Designing a nanobody against an Fe-S metabolism associated domain-containing protein

Target sequence, possibly one domain of the protein: MISEALQDIIQELAEIEDRMERFEFIFDLADDVPELPLEAWSDDNRVKGCQSQAHLEVSLENNRVLLRGGADARLVQGLMGLLALGMHDQPLAVARAMTVDHIKEAGVLNSLTPSRSNGVRTMFDMITQRLEAMSDGE

Starting nanobody, numbered sequentially along the chain: EVQLVESGGGLVQAGGSLRLSCAASGSDSRRILRRWYRQAPGKQRELVASILNTGHTNYVDSVKGRFTISRDNAENTLYLQMNSLKPEDTAVYYCWDLVVRNNYVHYWGQGTQVTVSS

Predicted starting complex, target first:
């Protein structure tokens, strides 16, 4: 069971037929991503396989997932905002319930070029791998 | 904490109009999705209309063309203009917000009664 906020936003985005209106919301969502400031960007937190320069940090505090991100493209930062809706400040079990299919349900993957779609998948895969490593080592 | 207070409900004849308002407190937070729900006696609460912070709106089919959702971000107020009202629109109408502060939180209003007489 994914976060209620993500469920509500998926419902709204899925009803949007105009690709530009959907992206307008995604661009606006970039402002709500907890910031990973530029001076903290490193090879360790870089999303590998993404054409844009994108950086993510994932941590676990009191069994809640904390996500910080930054990217050189507004669209990529907005896509990090969708991940934050499902994962940021959520219990680990809730964050891990989010899958790429939820991003597809929102109509987001259908609206992106193959390169941008791949970038979304690599960001998601990085976060998932980090969360699994944290739960395995606990 | 956010509080939502609905107003503007009342008794109106079929074919008439009402404008509902929802005043929101907590002005230093972002309301990324706002909705009106309604609940008729003996029925489940149902979505009526929604508006994203970008201005994109959605409506349930039964109110399309008759109801208009809008928001005034400067006043943190959500509106529902209801025209061509029908007896089946009789319900308690609830304001609902999805708010970003440190995390994503939902808030509900207490509701305002709309009664449409035939």
């Amino acid at each position: 069971m994914i976060s209620e906020a993500l469920q509500d936003i998926i419902q709204e985005l899925a009803e949007i037929e105009d690709r530009m209106e959907r992206f307008e919301f995604i661009f606006d969502l970039a402002d709500d991503v907890p910031e990973l400031p530029l001076e903290a960007w490193s090879d360790d937190n870089r999303v590998k396989g993404c054409q844009s320069q994108a950086h993510l940090e994932v941590s676990l505090e009191n069994n809640r997932v904390l996500l910080r991100g930054g990217a050189d493209a507004r669209l990529v930062q907005g896509l990090m905002g969708l991940l934050a809706l499902g994962m940021h400040d959520q219990p680990l079990a809730v964050a891990r319930a989010m899958t790429v299919d939820h991003i597809k349900e929102a109509g987001v993957l259908n609206s992106l070029t193959p390169s941008r779609s791949n970038g979304v998948r690599t960001m998601f895969d990085m976060i998932t791998q980090r969360l699994e490593a944290m739960s395995d080592g606990e | 904490e956010v509080q939502l207070v609905e107003s503007g409900g009342g008794l109106v004849q079929a074919g008439g109009s009402l404008r509902l308002s929802c005043a929101a407190s907590g002005s230093d937070s972002r309301r990324i999705l706002r909705r009106w729900y309604r609940q008729a006696p003996g029925k489940q609460r149902e979505l009526v209309a929604s508006i994203l912070n970008t201005g994109h709106t959605n409506y349930v089919d039964s109110v399309k063309g008759r109801f208009t959702i809008s928001r005034d971000n400067a006043e943190n107020t959500l509106y529902l203009q209801m025209n061509s009202l029908k007896p089946e629109d009789t319900a308690v109408y609830y304001c609902w917000d999805l708010v970003v502060r440190n995390n994503y939180v939902h808030y509900w209003g207490q509701g305002t009664q709309v009664t449409v007489s035939s």

All structures and outcomes here are computed predictions, not measurements.

What does L33->N + H56->V + Y104->M do to the starting nanobody, our first reference? Binder L33 (CDR1) rests against target D8, I9 and E12, H56 (CDR2) against target I16 and E21, and Y104 (CDR3) against target A5 and L85.

Result: Predicted binding is greatly reduced, with no reliable pose. Lost nonpolar packing is a plausible cause.

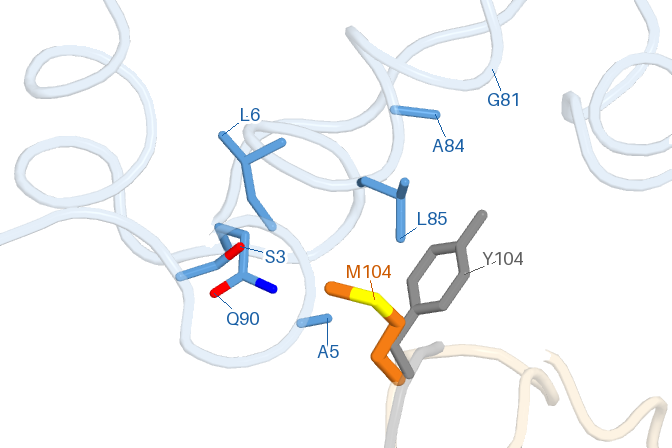
Y104->M overlaid on the reference pose near target A5 and L85, with the old side chain gray, the new one orange and target residues blue. In every panel, a dashed line is a polar contact in that particular model; some don't hold up in repeat predictions, and the text doesn't count them.

How does R35->S + N53->Y + L98->N fare? Binder R35 forms salt bridges with target D8 and E12, N53 hydrogen-bonds to target D28, and L98 covers target A5 and I9.

Result: The modelled interaction gets much weaker, and the placement is uncertain. Removing a positive charge from this acidic patch may contribute.

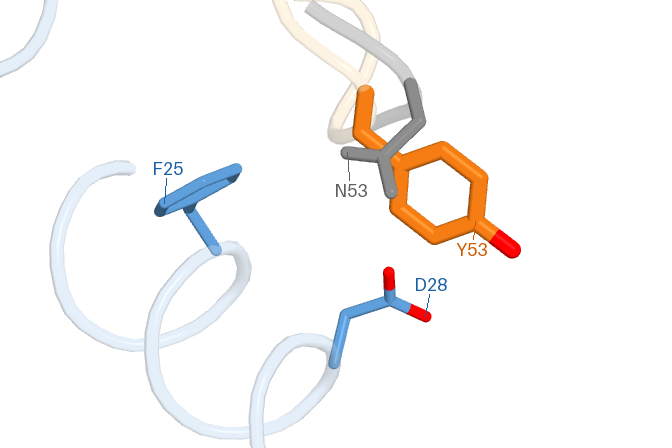
N53->Y overlaid on the reference pose, near target F25 and D28.

What follows from I32->V + T54->I + N58->W? Binder I32 only grazes the target, T54 lies against target E24 and F25, and N58 hydrogen-bonds to target E12 while touching E15.

Result: Predicted affinity is far lower. No dependable pose emerges, so contacts cannot explain the loss.

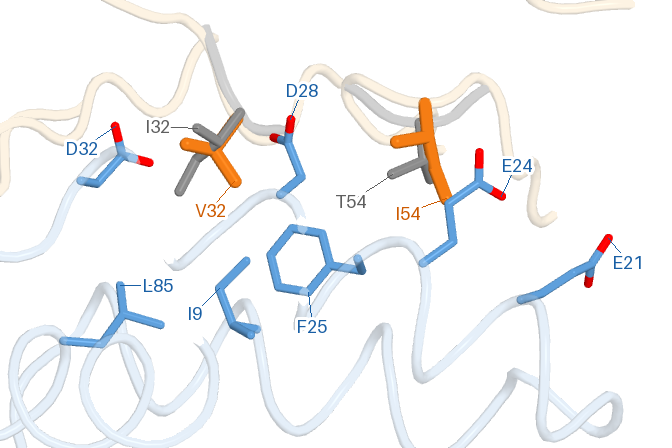
T54->I + I32->V overlaid on the reference pose, near target I9, E24 and F25.

How does R35->Y + H56->Y + N58->H compare? Binder R35 and N58 both engage target E12, while H56 hydrogen-bonds to target E21.

Result: Predicted binding falls sharply, and the candidate cannot be placed with confidence. The new rings may fail to reproduce the original bonds to these carboxylates.

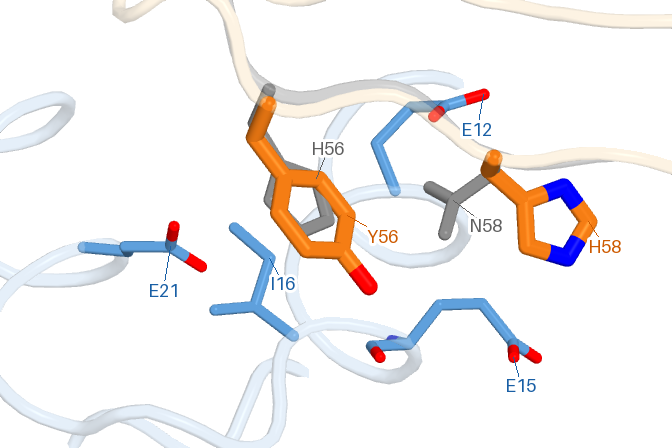
H56->Y + N58->H overlaid on the reference pose, near target E12, I16 and E21.

What happens with S50->I + L52->F in CDR2? Binder S50 hydrogen-bonds to target E12, and L52 sits against target E12 and F25.

Result: The modelled interaction is far weaker, its geometry unresolved. Isoleucine lacks serine's hydroxyl, and both larger side chains could crowd target E12.

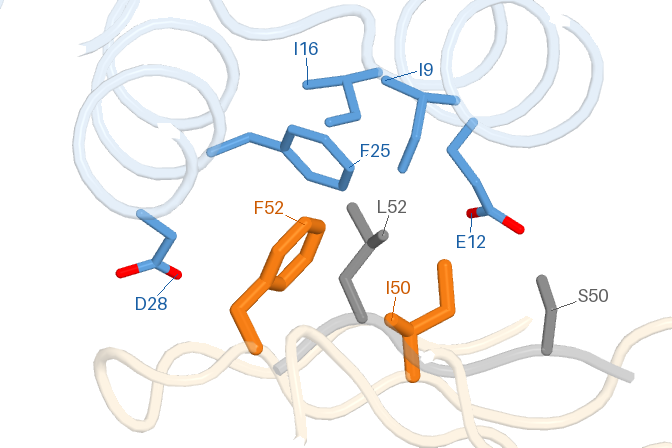
L52->F + S50->I near target E12, I16 and F25.

What is the effect of L52->Y + L98->F + N102->V? Binder L52 meets target E12 and F25, L98 meets target A5 and I9, and N102 brushes target H88.

Result: Predicted affinity drops steeply, without a trustworthy pose. Aromatic rings may fit poorly where the leucines meet the target's helices.

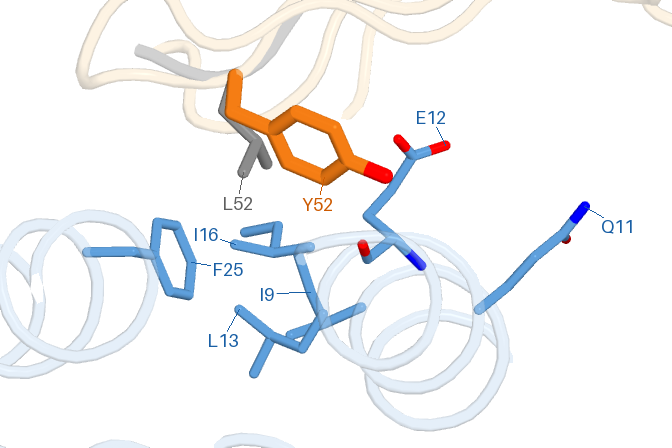
L52->Y overlaid on the reference pose, near target E12 and F25.

How does S29->F + N58->R fare? Binder S29 has no lasting target contact, while N58 hydrogen-bonds to target E12 and touches E15.

Result: Predicted binding is improved, and this candidate becomes the reference. Binder R58 forms a salt bridge with target E12 and still touches E15, while F29 finds no steady partner. Charge pairing is a likely explanation, although neither mutation is tested alone.

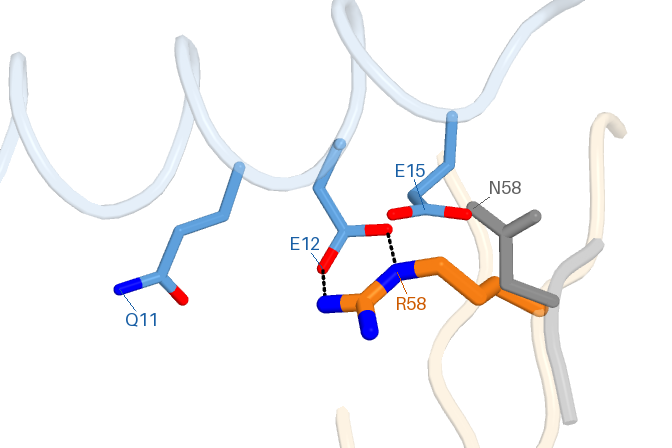
N58->R near target Q11, E12 and E15.

What does I32->V + N53->F do? In this reference, binder I32 lightly touches target I9, F25, L29, D32 and L85, and N53 leans on target F25.

Result: The modelled interaction gets much weaker. Both new residues meet target F25, and F53 also touches target D28. Binder Y104 gains a hydrogen bond to target D32, but R30 loses its bond to the target D28 backbone and its packing against D32, and binder L33 leaves target I9. Disturbing CDR1 may outweigh the gains.

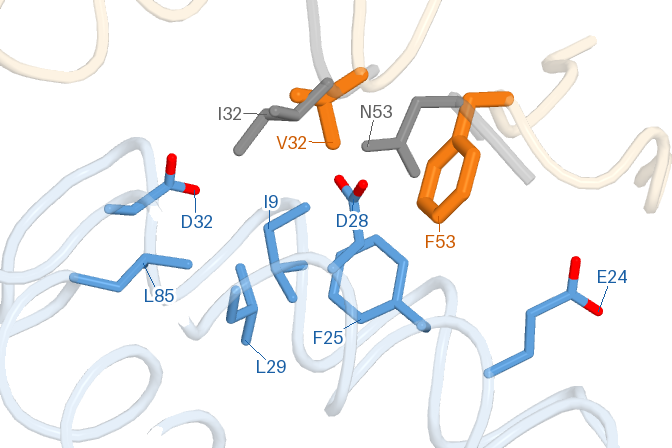
N53->F + I32->V near target F25, D28 and D32.

What comes of H56->N + R58->Y? Binder H56 contacts target I16 and E21, and R58 pairs with target E12.

Result: Predicted affinity is much lower, and the pose is doubtful. Tyrosine cannot supply arginine's charge, and asparagine may cover target I16 less well.

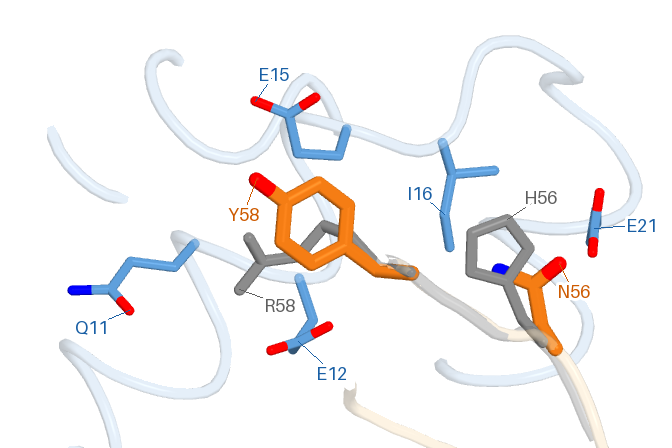
R58->Y + H56->N overlaid on the reference pose, near target E12, I16 and E21.

How does R35->K + S50->A + Y104->R compare? Binder R35 bonds to target D8, Q11 and E12, S50 bonds to target E12, and Y104 covers target A5 and L85.

Result: Predicted binding is greatly reduced. Binder K35 keeps only the salt bridge to target D8, and A50 scarcely reaches target E12. Binder R104 retains its packing and adds target H88 and the A84 backbone. Elsewhere, binder I32 gains packing, N53 leaves target F25, and N103 trades target D89 for R64. The thinner network around target E12 probably matters, since lysine lacks arginine's branched array of donors.

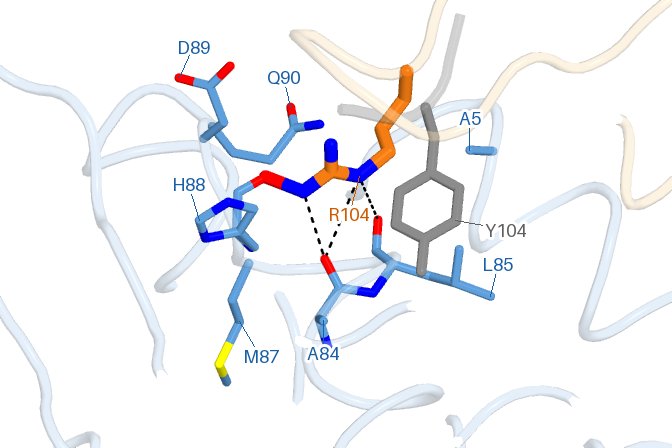
Y104->R near target A5, A84, L85 and H88.

What happens with I32->F + V100->A + H106->L? Binder I32 skims the surface, V100 touches target D32, and H106 hydrogen-bonds to target E4.

Result: The modelled interaction weakens greatly, with no settled pose. Leucine cannot keep histidine's hydrogen bond, but each mutation's share of the loss is unknown.

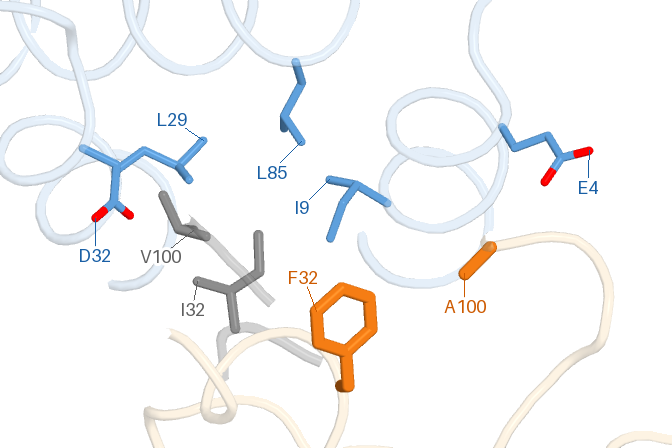
I32->F + V100->A overlaid on the reference pose, near target I9, L29 and D32.

What follows from L33->T + R58->L? Binder L33 lies against target D8, I9 and E12, and R58 pairs with that same E12.

Result: Predicted affinity is far lower. The placement is unreliable, but shortening one side chain and neutralizing the other could cost both packing and a salt bridge.

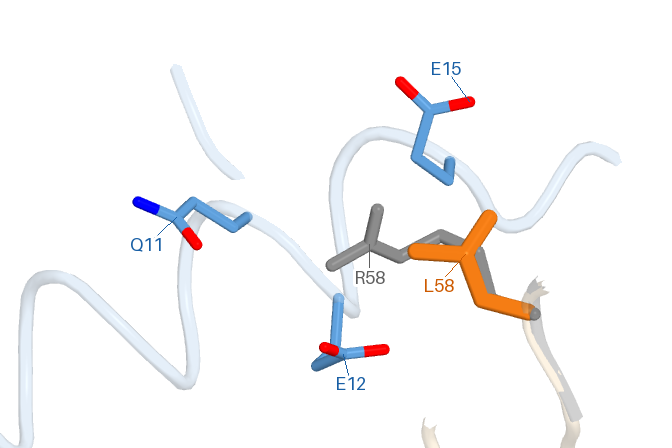
R58->L overlaid on the reference pose, near target E12 and E15.

How does L33->F + R35->Y + T54->Y fare? Binder L33 and R35 share target D8 and E12, while T54 meets target E24 and F25.

Result: Predicted binding is sharply reduced, leaving no credible pose. Added bulk and lost charge are both possible causes.

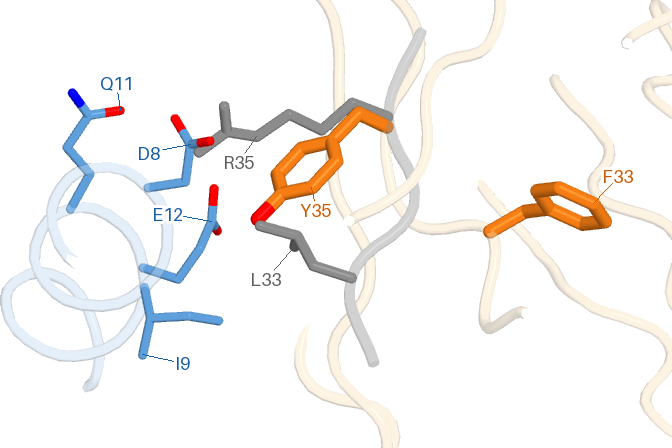
R35->Y + L33->F overlaid on the reference pose, near target D8, I9 and E12.

What is the effect of L33->K + N103->D? Binder L33 covers target I9 between D8 and E12, and N103 hydrogen-bonds to target D89.

Result: The modelled interaction is much weaker, its arrangement uncertain. Lysine may suit the nonpolar target I9 poorly despite the acids nearby, and aspartate may repel target D89.

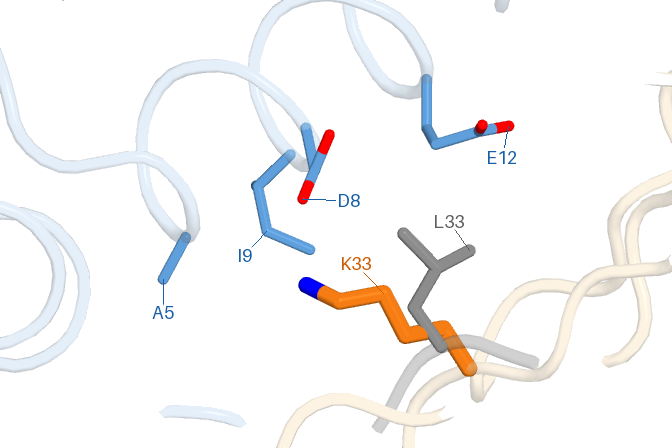
L33->K overlaid on the reference pose, near target D8, I9 and E12.

What does N103->T + H106->E do in CDR3? Binder N103 and H106 hydrogen-bond to target D89 and E4, respectively.

Result: Predicted affinity falls steeply. Without a dependable pose, repulsion between the new glutamate and target E4 remains a conjecture.

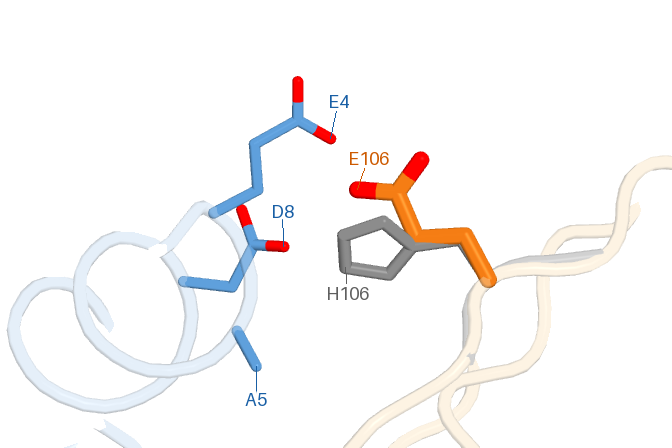
H106->E overlaid on the reference pose, near target E4 and D8.

What comes of N53->S + N102->G + N103->S? Binder N53 leans on target F25, N102 brushes target H88, and N103 hydrogen-bonds to target D89.

Result: The modelled interaction gets stronger, making this candidate the reference. Binder S53 hydrogen-bonds to target D28, which binder T54 now also touches. The backbone of binder G102 bonds to target H88, and S103 keeps the bond to target D89. Smaller residues may let the loops settle closer, though the gain belongs to the set.

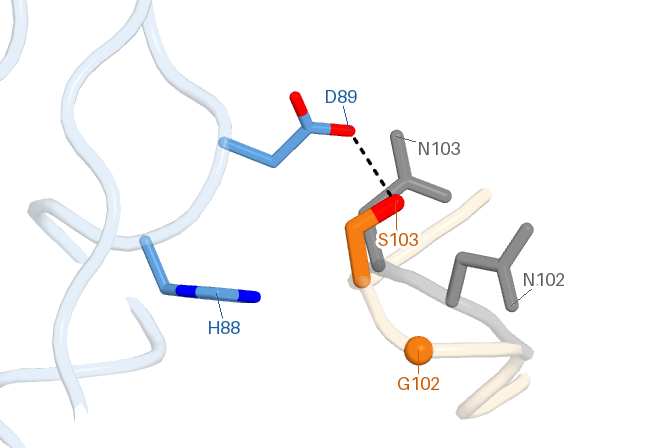
N103->S + N102->G near target H88 and D89.

How does L33->Y + L98->F compare? Binder L33 contacts target D8, I9 and E12, and L98 contacts target A5 and I9.

Result: Predicted binding is greatly reduced, and the nanobody sits differently. Binder Y33 now hydrogen-bonds to target D32, and F98 meets target F25, suggesting that the rings do not fit the original site.

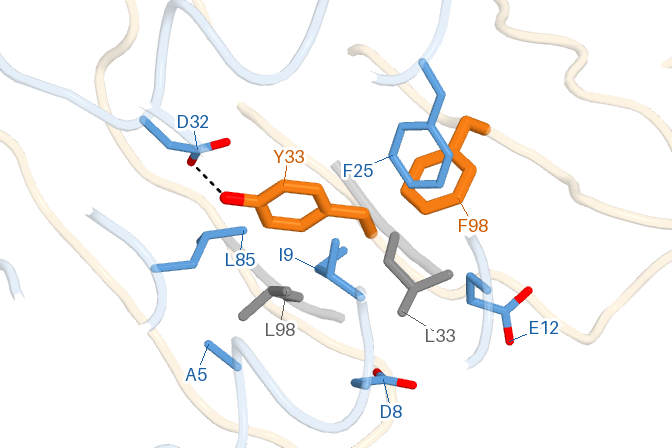
L33->Y + L98->F with target I9, F25 and D32.

What happens with L52->Y + S103->Y + Y104->H? Binder L52 touches target E12 and F25, S103 bonds to target D89, and Y104 now rests on target A84 and L85.

Result: Predicted affinity is much lower, and the pose changes. Binder Y52 moves to target A5, D32 and L85, Y103 to target E21, and H104 to target E12, I16, E21 and F25. CDR2 and CDR3 roughly exchange patches, perhaps because the new tyrosines crowd the original arrangement.

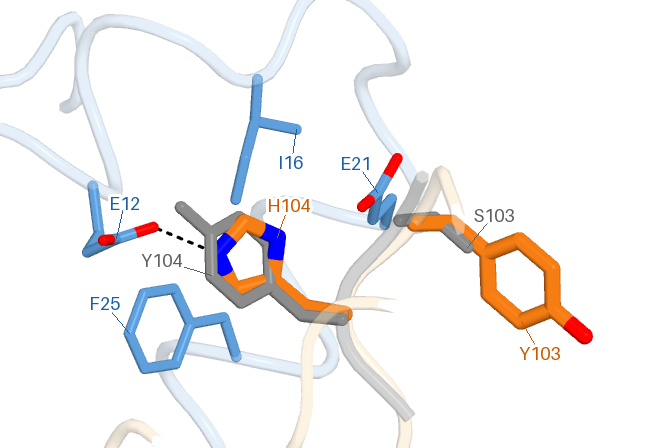
Y104->H + S103->Y near target E12, E21 and F25, with the old binder overlaid on the new pose.

The best design carries S29->F + N53->S + N58->R + N102->G + N103->S, with a confidently modelled interface and predicted binding far better than at the start.

Its sequence: EVQLVESGGGLVQAGGSLRLSCAASGSDFRRILRRWYRQAPGKQRELVASILSTGHTRYVDSVKGRFTISRDNAENTLYLQMNSLKPEDTAVYYCWDLVVRGSYVHYWGQGTQVTVSS

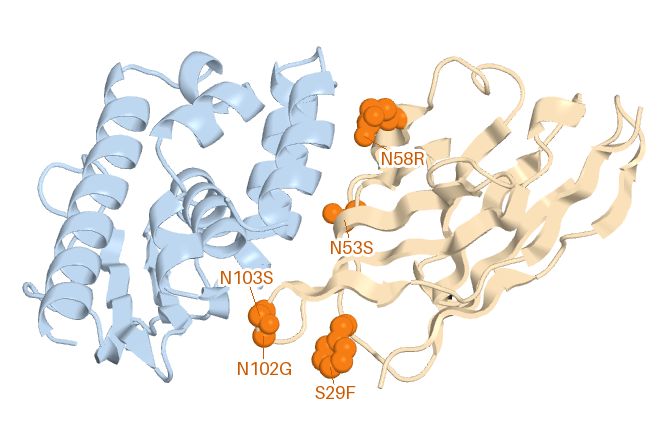
The whole final complex, target pale blue and binder pale orange, with side chains that differ from the start as orange spheres.

The predictions favor positive charges and hydrogen-bond donors aimed at this target's acids. Binder R35, S50 and R58 converge on target E12, R35 also holds target D8, and R30 pairs with target D28 and D32. Histidines at binder 56 and 106 meet target E21 and E4. Leucines at binder 33, 52 and 98 cover target A5, I9 and F25, supported by binder W96, V100 and Y104. Small residues are favored together at binder 53, 102 and 103, facing target D28, H88 and D89.

Because every candidate combines mutations, rules for single positions remain inferences. With that caution, the predictions favor keeping the arginines at binder 35 and 58, and avoiding aromatic replacements for the interface leucines or residue 53, polar residues at binder 33, and acidic side chains facing target E4 or D89.